# Pairing a minibinder with the edge of a DUF2914 domain

An exposed β-strand poses two chemical problems at once. Its backbone offers hydrogen bonds to a partner strand in the proper register, while its side chains point in alternate directions and present two different surfaces. The target here, a bacterial DUF2914 domain-containing protein, offers such a site to an 83-residue minibinder. All structures and binding effects described here are computed, and none is measured.

Target sequence: MCEGIKDHRPRDEAIVFSIRLGSIYCFTDFEPVPDKTNIYHRWFIRDKLRTERKLPVKPARWSTFSKIRLLKGDKGPWRVEITDQQGIIFQTLRFSVTD

Starting binder sequence: MRARALLGPVYLVKNGRVRKITSDEEEEKIDISKVELLDVEVDGRRMSVIVDEEEIEALGLSREEVKSQEFLRRVAREALAEV

Backbone model:
């Protein structure tokens, strides 16, 4: 029962970055963009919101990005939630920061 | 609306050289619609490389050639030398 929940996930190749990188970037490309609107990159460390970036997007296709600067103590699990204006999640990206 | 996403450290190819983005001002000048964003792996390291349209032209390469193994190896070698 418990084995199938955590240890055998097909997507268990975790993204790992060194804290020495100083910054991690999240690039997002949106297509189609039917109307001018905003999307959000919400950066979490250890399940706590660190920062939220409001990013405008415009028709017909739009690429944008944000970054997080890695401070002392920022090792551990991270995620970025990419959402529309209403907070609906397009995608969640998970990574870990280590030495 | 659909999103495609990529995470990673970012390097810029300029004048045939790979360098880190070092300032917020330089970062703000990136028009991601006018660049190729390449996901490169060398020696177990993954990195994202931005190559702008002017650099592609200056190198005499097509966008397809920018994705070639030969170009990617050169870019990865230069990025490792930055470290």
């Amino acid at each position: 029962m418990c084995e199938g929940i955590k240890d055998h996930r097909p997507r268990d190749e975790a993204i790992v970055f060194s804290i020495r990188l100083g910054s991690i970037y999240c690039f997002t490309d949106f297509e189609p963009v039917p109307d001018k609107t905003n999307i959000y990159h919400r950066w979490f460390i250890r399940d706590k919101l660190r920062t939220e970036r409001k990013l405008p997007v415009k028709p017909a296709r739009w690429s944008t990005f944000s970054k997080i600067r890695l401070l002392k103590g920022d090792k551990g699990p991270w995620r970025v939630e990419i959402t529309d204006q209403q907070g609906i999640i397009f995608q969640t990206l998970r990574f870990s920061v280590t030495d | 609306m659909r999103a495609r996403a990529l995470l990673g450290p970012v390097y810029l190819v300029k004048n045939g050289r790979v360098r880190k983005i070092t300032s917020d001002e330089e970062e703000e000048k990136i028009d991601i619609s006018k660049v190729e964003l390449l996901d490169v792996e060398v020696d177990g390291r993954r990195m994202s490389v931005i190559v702008d349209e002017e650099e592609i032209e200056a190198l005499g390469l097509s966008r397809e050639e920018v994705k070639s193994q030969e170009f990617l190896r050169r870019v990865a070698r230069e990025a490792l030398a930055e470290v």

In the starting model, binder residues Arg2, Arg4, Leu6 and Gly8 in the first strand form backbone hydrogen bonds with target Glu31, Asp29, Phe27 and Tyr25, respectively. On one side of this pairing, binder Met1, Ala3, Ala5, Leu7 and Pro9 meet a surface that includes target Phe17, Phe30, Phe90 and Leu93. On the other, the body of the binder faces target Tyr25, Phe27, Phe65 and Lys67. Each variant is compared with the baseline, the best design up to that point, which is initially the starting sequence.

## The helices and the periphery

Q69E is predicted to leave the binder about as potent at binding the target as the baseline. Position 69 lies in the binder's fourth helix, where neither glutamine nor glutamate makes steady contact with the target. The added negative charge has no evident partner across the interface, and Gln69 stays.

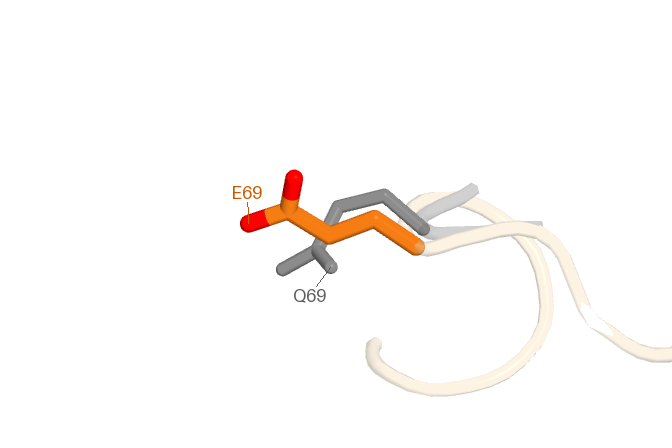
Close-up of Q69E with the old binder laid onto the new pose, the old side chain gray and the new one orange; target residues, blue in other close-ups, are too distant to be drawn. Throughout, dashed lines are the polar contacts of just the one model drawn; the text follows the consensus of the predictions, so the two can differ.

Swap in E27I and the modelled binder ends up binding much like the baseline. Binder Glu27, in the first helix, hydrogen-bonds to target Tyr25, forms a salt bridge with Lys67 and lies against both and Phe65. Isoleucine gives up the polar bonds and rests on target Tyr25, Phe27 and Phe65. The pose shifts: binder Asp24 loses its salt bridge to target Arg69 but hydrogen-bonds to Tyr25 and leans on Lys67, while binder Arg46 reaches target Ile15. Gains and losses may cancel, and the substitution is not kept.

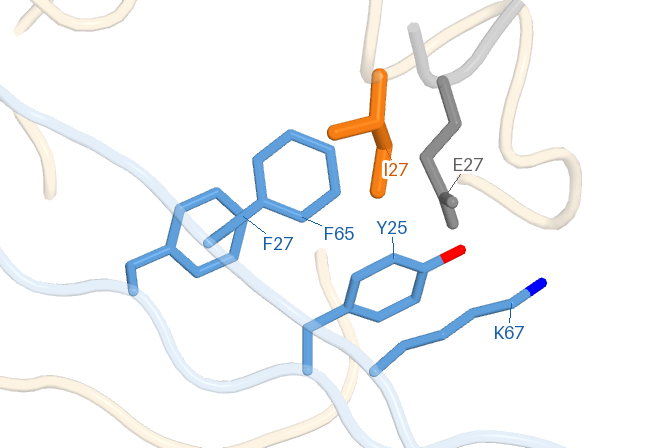
Close-up of E27I with target Tyr25, Phe27, Phe65 and Lys67.

Once K20L is introduced, predicted binding becomes neither tighter nor weaker. Lys20, in the binder's third strand, only grazes target Leu21, and leucine makes no lasting contact at all. A nonpolar side chain apparently has little to bury itself against here, and the baseline stands.

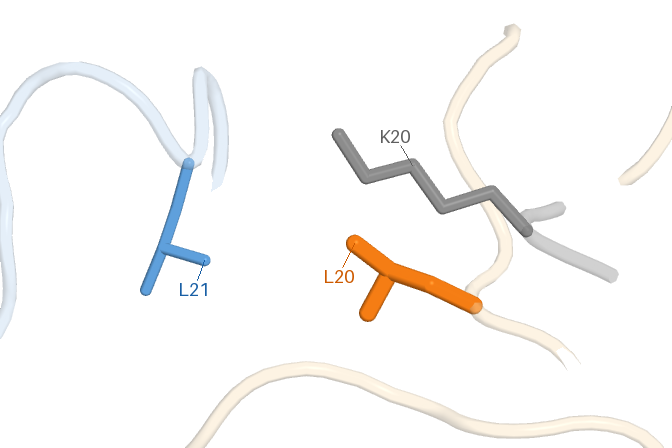
Close-up of K20L with target Leu21.

## The paired strand and its flanks

For A5T, the computed affinity shows no real departure from the baseline. Binder Ala5 touches target Leu93, whereas threonine also reaches Thr28, Ile82 and Gln91 and hydrogen-bonds to Gln91. Binder Ala3 meanwhile loses contact with target Phe90. That loss, or the cost of removing water from a hydroxyl group, may offset the new contacts. Alanine stays.

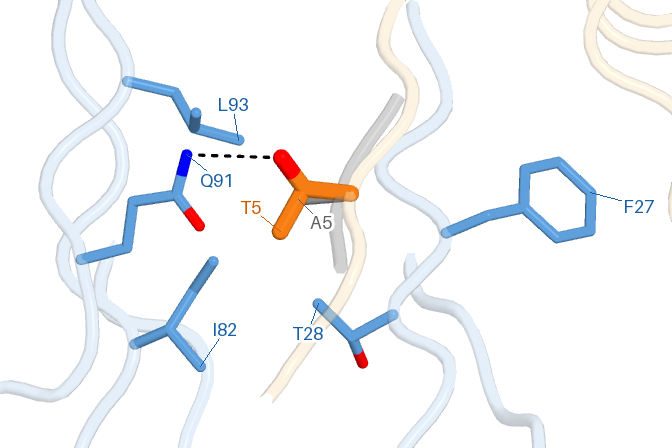
Close-up of A5T with target Thr28, Ile82, Gln91 and Leu93.

The R4A+D24L variant is predicted to engage the target less strongly than the baseline does, and is set aside. In the baseline, binder Arg4 pairs through its backbone with target Asp29, and binder Asp24 in the first helix forms salt bridges with target Lys67 and Arg69. The variant has no reliably modelled position on the target. Alanine can still make backbone bonds whereas leucine cannot make salt bridges, which casts suspicion on D24L, but neither substitution is tested alone.

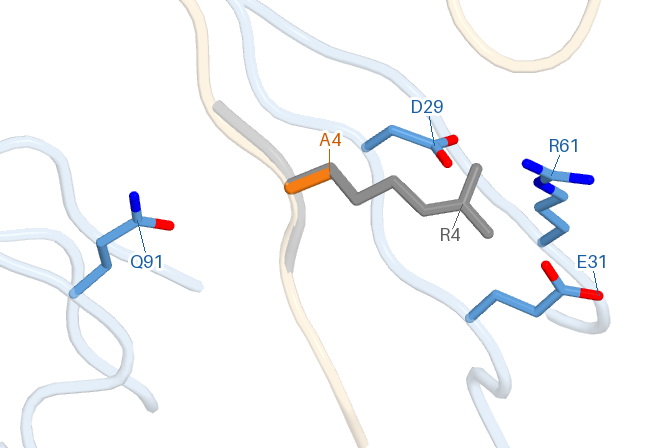
Close-up of R4A with target Asp29, Glu31, Arg61 and Gln91.

K20Q is expected to leave binding potency about equal to the baseline's. Glutamine brushes target Leu21 as lightly as the binder's lysine does. With charged, neutral polar and nonpolar residues faring alike, this position seems to contribute little, and Lys20 remains.

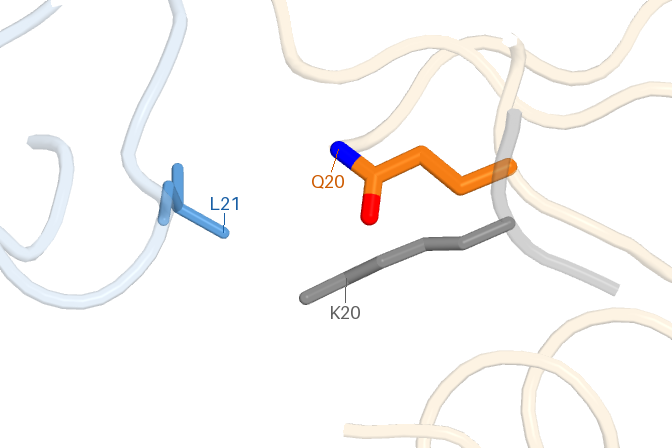
Close-up of K20Q with target Leu21.

With A3I swapped in, the binder ends up with much the same predicted affinity. Binder Ala3 sits against target Phe30 and Phe90, and the larger, branched isoleucine adds Thr28 and Ile82. There is evidently room at this point on the strand, but filling it brings no clear benefit, so the substitution is not carried forward.

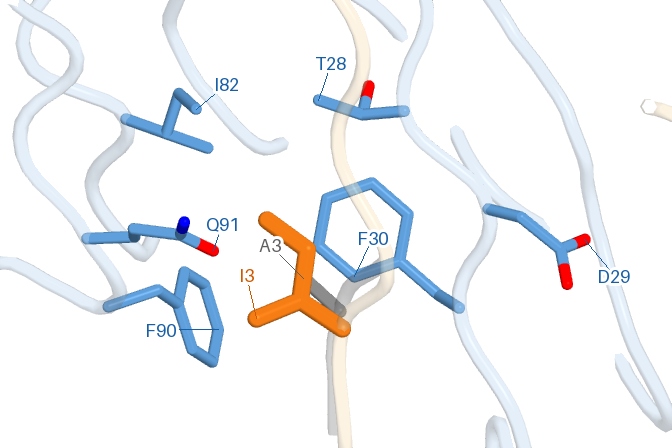
Close-up of A3I with target Thr28, Phe30, Ile82 and Phe90.

Once M1V+V10K is introduced, the design becomes a weaker binder in the prediction, and is dropped. The binder's terminal Met1 normally lies on target Phe30, Val33 and Phe90, while its Val10, in the second strand, covers target Tyr25 and Phe27. No dependable complex emerges for the variant. Valine has less reach than methionine, and lysine would put a charge in a largely nonpolar contact, so either change or both could be responsible.

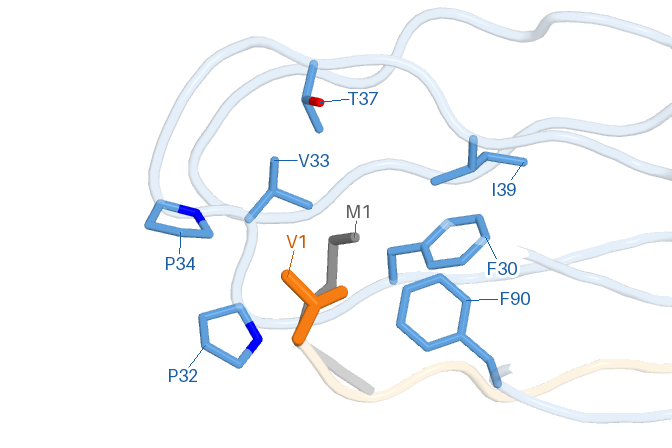
Close-up of M1V with target Phe30, Pro32, Val33 and Phe90.

The computed affinity of G8W marks a decline from the baseline. Binder Gly8 ends the paired strand with a backbone hydrogen bond to target Tyr25, and with tryptophan there the binder cannot be placed with confidence. The indole may be too bulky, or the chain may need a backbone conformation that glycine adopts more easily. Gly8 is retained.

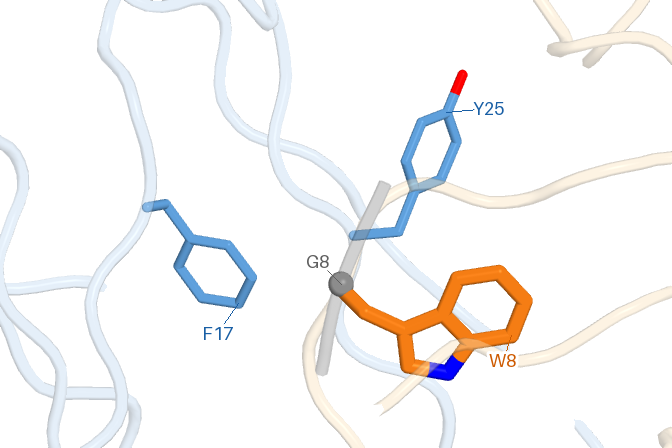
Close-up of G8W with target Phe17 and Tyr25.

The A3L+I32Q variant is modelled as engaging the target about as strongly as the baseline. Leucine at binder position 3 adds target Thr28 and Ile82 to alanine's contacts. In a binder loop, Ile32 touches target Ser63, whereas glutamine extends along Trp62 to Phe65, hydrogen-bonding to the Thr64 side chain and the backbone of Thr64 and Phe65. Such bonds may merely replace those made with water. Neither substitution is kept.

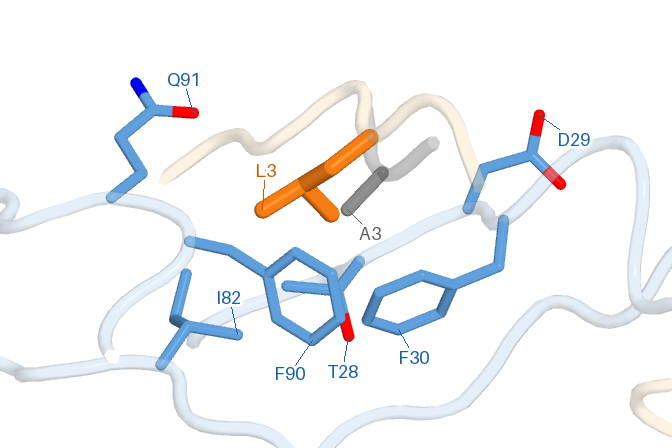
Close-up of A3L with target Thr28, Phe30, Ile82 and Phe90.

## The two faces of the shared sheet

S48V is predicted to render the binder far more potent at binding the target than the baseline. Ser48, in the binder's fifth strand, has no steady target contact, but valine reaches the ring of target Phe27. Binder Leu7 also gains contact with target Ile24, and binder Lys20 hydrogen-bonds to the backbone of target Leu21. Valine probably fills out the nonpolar cover that binder Val10, Leu37 and Ile50 give the ring. This variant becomes the baseline.

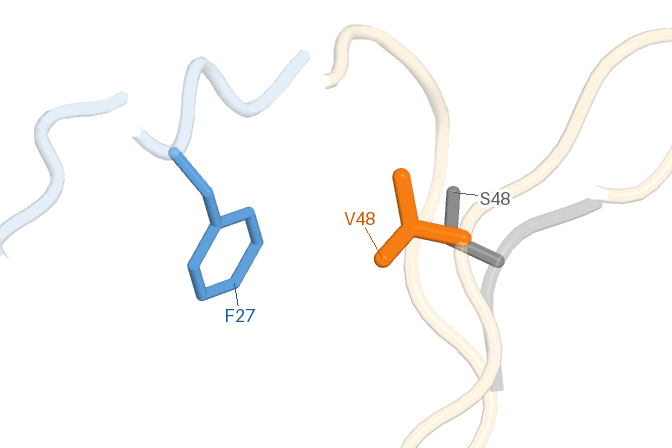
Close-up of S48V with target Phe27.

Swap in R2K and the binder is expected to bind much like the new baseline. Arginine and lysine at binder position 2 make the same backbone hydrogen bond with target Glu31. The charge is conserved and the bond does not involve the side chain, which plausibly explains the tie. Arg2 stays.

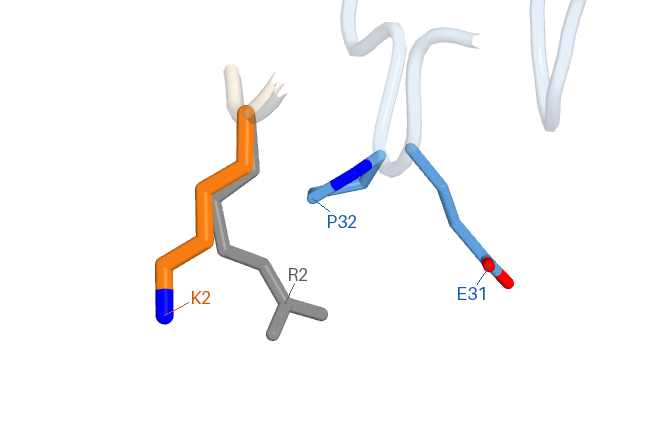
Close-up of R2K with target Glu31 and Pro32.

With E27F introduced, modelled binding is neither tighter nor weaker. The binder's new ring meets target Tyr25, Phe27 and Phe65, at the expense of glutamate's hydrogen bond to Tyr25 and salt bridge with Lys67. Aromatic packing seems only to repay what is surrendered, and the baseline is unchanged.

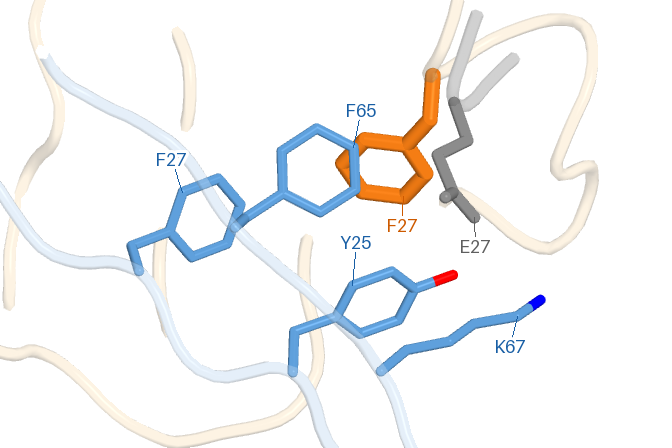
Close-up of E27F with target Tyr25, Phe27, Phe65 and Lys67.

For M1F+A3L, predicted affinity stays level with the baseline. Phenylalanine at the binder's terminus keeps methionine's contacts with target Phe30 and Phe90 and exchanges Val33 for Pro32. Binder Leu3 touches target Thr28, Phe30, Ile82 and Gln91, but lacks alanine's contact with Phe90. Extra bulk at this end appears to rearrange the packing without improving it, and the pair is not adopted.

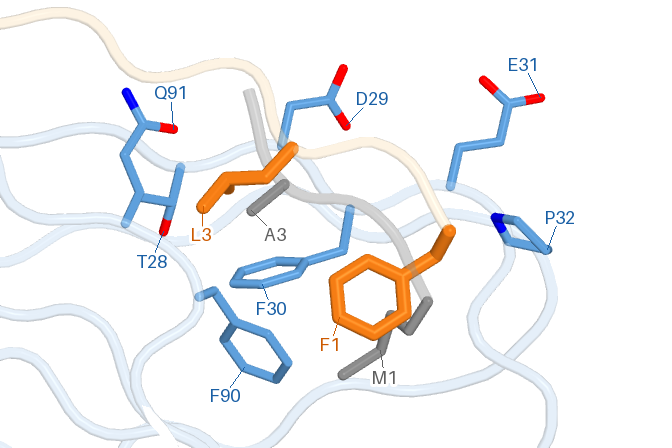
Close-up of M1F+A3L with target Thr28, Phe30, Pro32, Phe90 and Gln91.

The R4K variant is computed to engage the target about as strongly as the baseline does. Lysine preserves both the positive charge of binder Arg4 and its backbone hydrogen bond with target Asp29, so the strand pairing appears undisturbed. Arg4 remains.

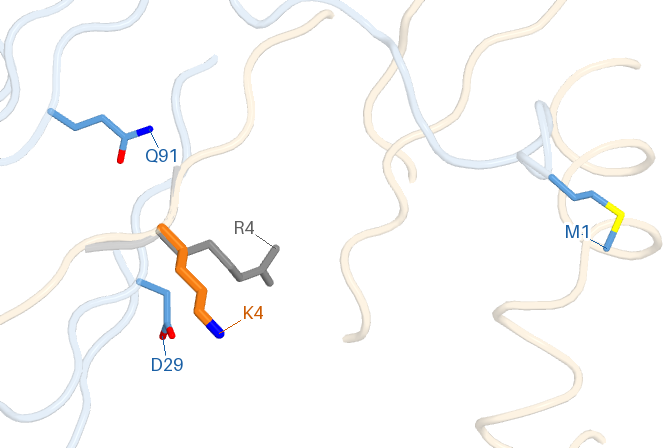
Close-up of R4K with target Met1, Asp29 and Gln91.

E27L is predicted to make the binder more potent at binding the target than the baseline. Leucine trades glutamate's polar bonds for packing against target Tyr25, Phe27 and Phe65. Binder Asp24 gains a hydrogen bond to target Tyr25 and loses its salt bridge with Arg69. Binder Leu7 reaches target Trp43, while binder Ile32 loses a contact with target Thr64.

Isoleucine and phenylalanine touch the same aromatic residues without a gain, so these contacts alone do not explain the result. Leucine's shape may simply fit better, although isoleucine is tested only without Val48. E27L joins S48V in the baseline.

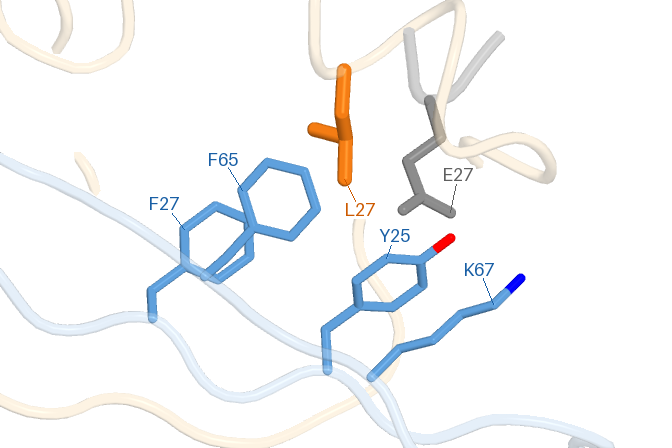
Close-up of E27L with target Tyr25, Phe27, Phe65 and Lys67.

Swap in A5V+I32F and the design ends up a stronger binder in the model. On the paired strand, binder Val5 adds target Thr28 and Gln91 to alanine's contact with Leu93. On the opposite face, binder Phe32 keeps isoleucine's contact with target Ser63 and reaches Phe27. Binder Leu6 now also lies against that ring, and binder Arg4 forms a salt bridge with target Asp29. Greater nonpolar burial is a likely cause, but the credit cannot be assigned to either substitution. Both are carried forward.

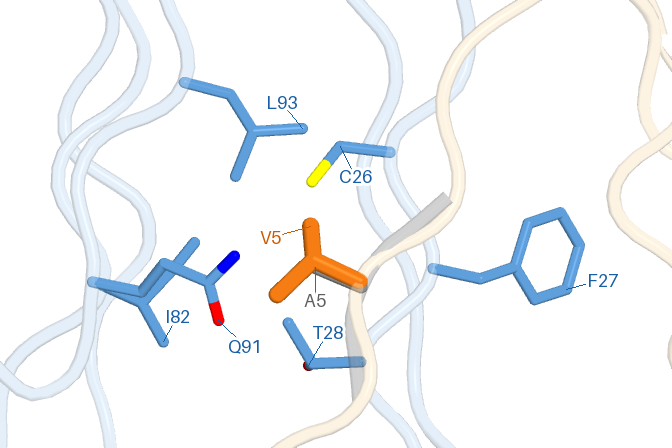
Close-up of A5V with target Thr28, Ile82, Gln91 and Leu93.

The computed affinity of L37G shows a steep decline from the baseline. Leu37, in the binder's fourth strand, rests on target Phe27, which glycine scarcely reaches. Binder Val10 also loses that ring, and binder Leu7 loses target Ile24 and Trp43. New contacts from binder Ala3, Val5 and Ile21 to target Phe90, Ile82 and Tyr25, respectively, do not compensate. Glycine probably leaves a cavity and may loosen the binder's own sheet. Leu37 is retained.

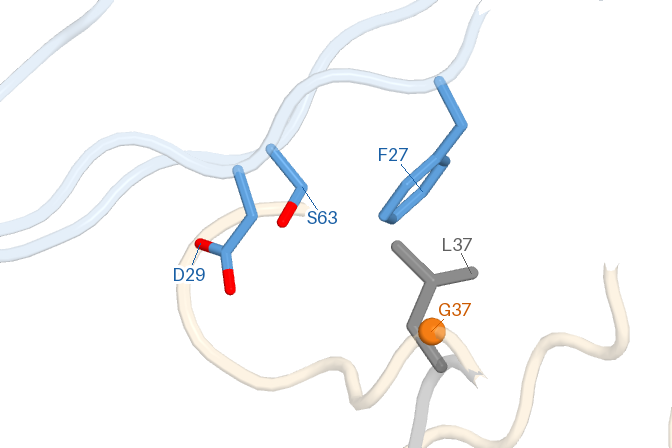
Close-up of L37G with target Phe27, Asp29 and Ser63.

The R73K variant is expected to engage the target about as strongly as the baseline. This exchange conserves the charge in the binder's fourth helix, where neither side chain has a lasting contact with the target. Arg73 stays.

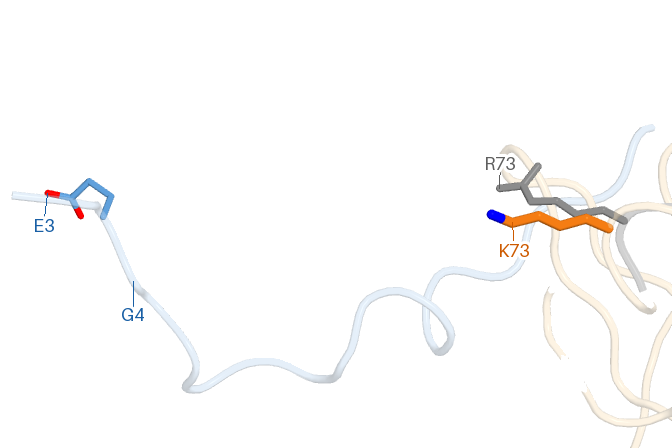
Close-up of R73K with target Glu3 and Gly4.

## The interface as a whole

The best design of the series carries A5V+E27L+I32F+S48V. It is predicted to bind far better than the starting design, and its interface is modelled with confidence.

Final binder sequence: MRARVLLGPVYLVKNGRVRKITSDEELEKIDFSKVELLDVEVDGRRMVVIVDEEEIEALGLSREEVKSQEFLRRVAREALAEV

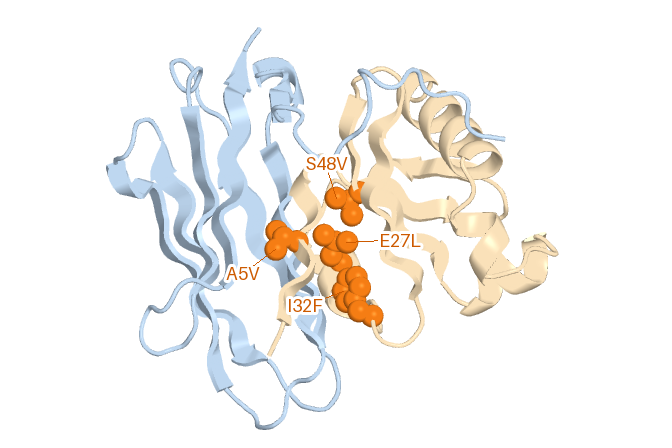
The whole final complex, with the target pale blue, the binder pale orange and the side chains that differ from the start as orange spheres.

The predictions favor a binder that pairs its backbone with the target strand from Tyr25 to Glu31 through binder positions 2, 4, 6 and 8. Arginine and lysine serve alike at positions 2 and 4, and glycine is preferred to tryptophan at 8. On one face, binder Leu7 lies among target Phe17, Trp43, Leu93 and Phe95, with Val5 alongside. Enlarging binder residues 1 and 3 brings no clear gain.

On the other face, they favor nonpolar side chains gathered around target Phe27 and its neighbors Tyr25 and Phe65. The clearest evidence is for valine at binder position 48 and leucine at 37, followed by leucine at 27. Support for binder Val10 and Phe32, like that for Val5 and for Asp24 opposite target Lys67, comes only from paired substitutions.

The changes to avoid are stripping a side chain from the cover over target Phe27 and crowding binder position 8. Less certainly, the predictions also disfavor a charge at binder position 10 and loss of the acid at 24. Extra hydrogen bonds at the rim and changes in the fourth helix offer little compared with well-fitted nonpolar packing beside an intact strand pair.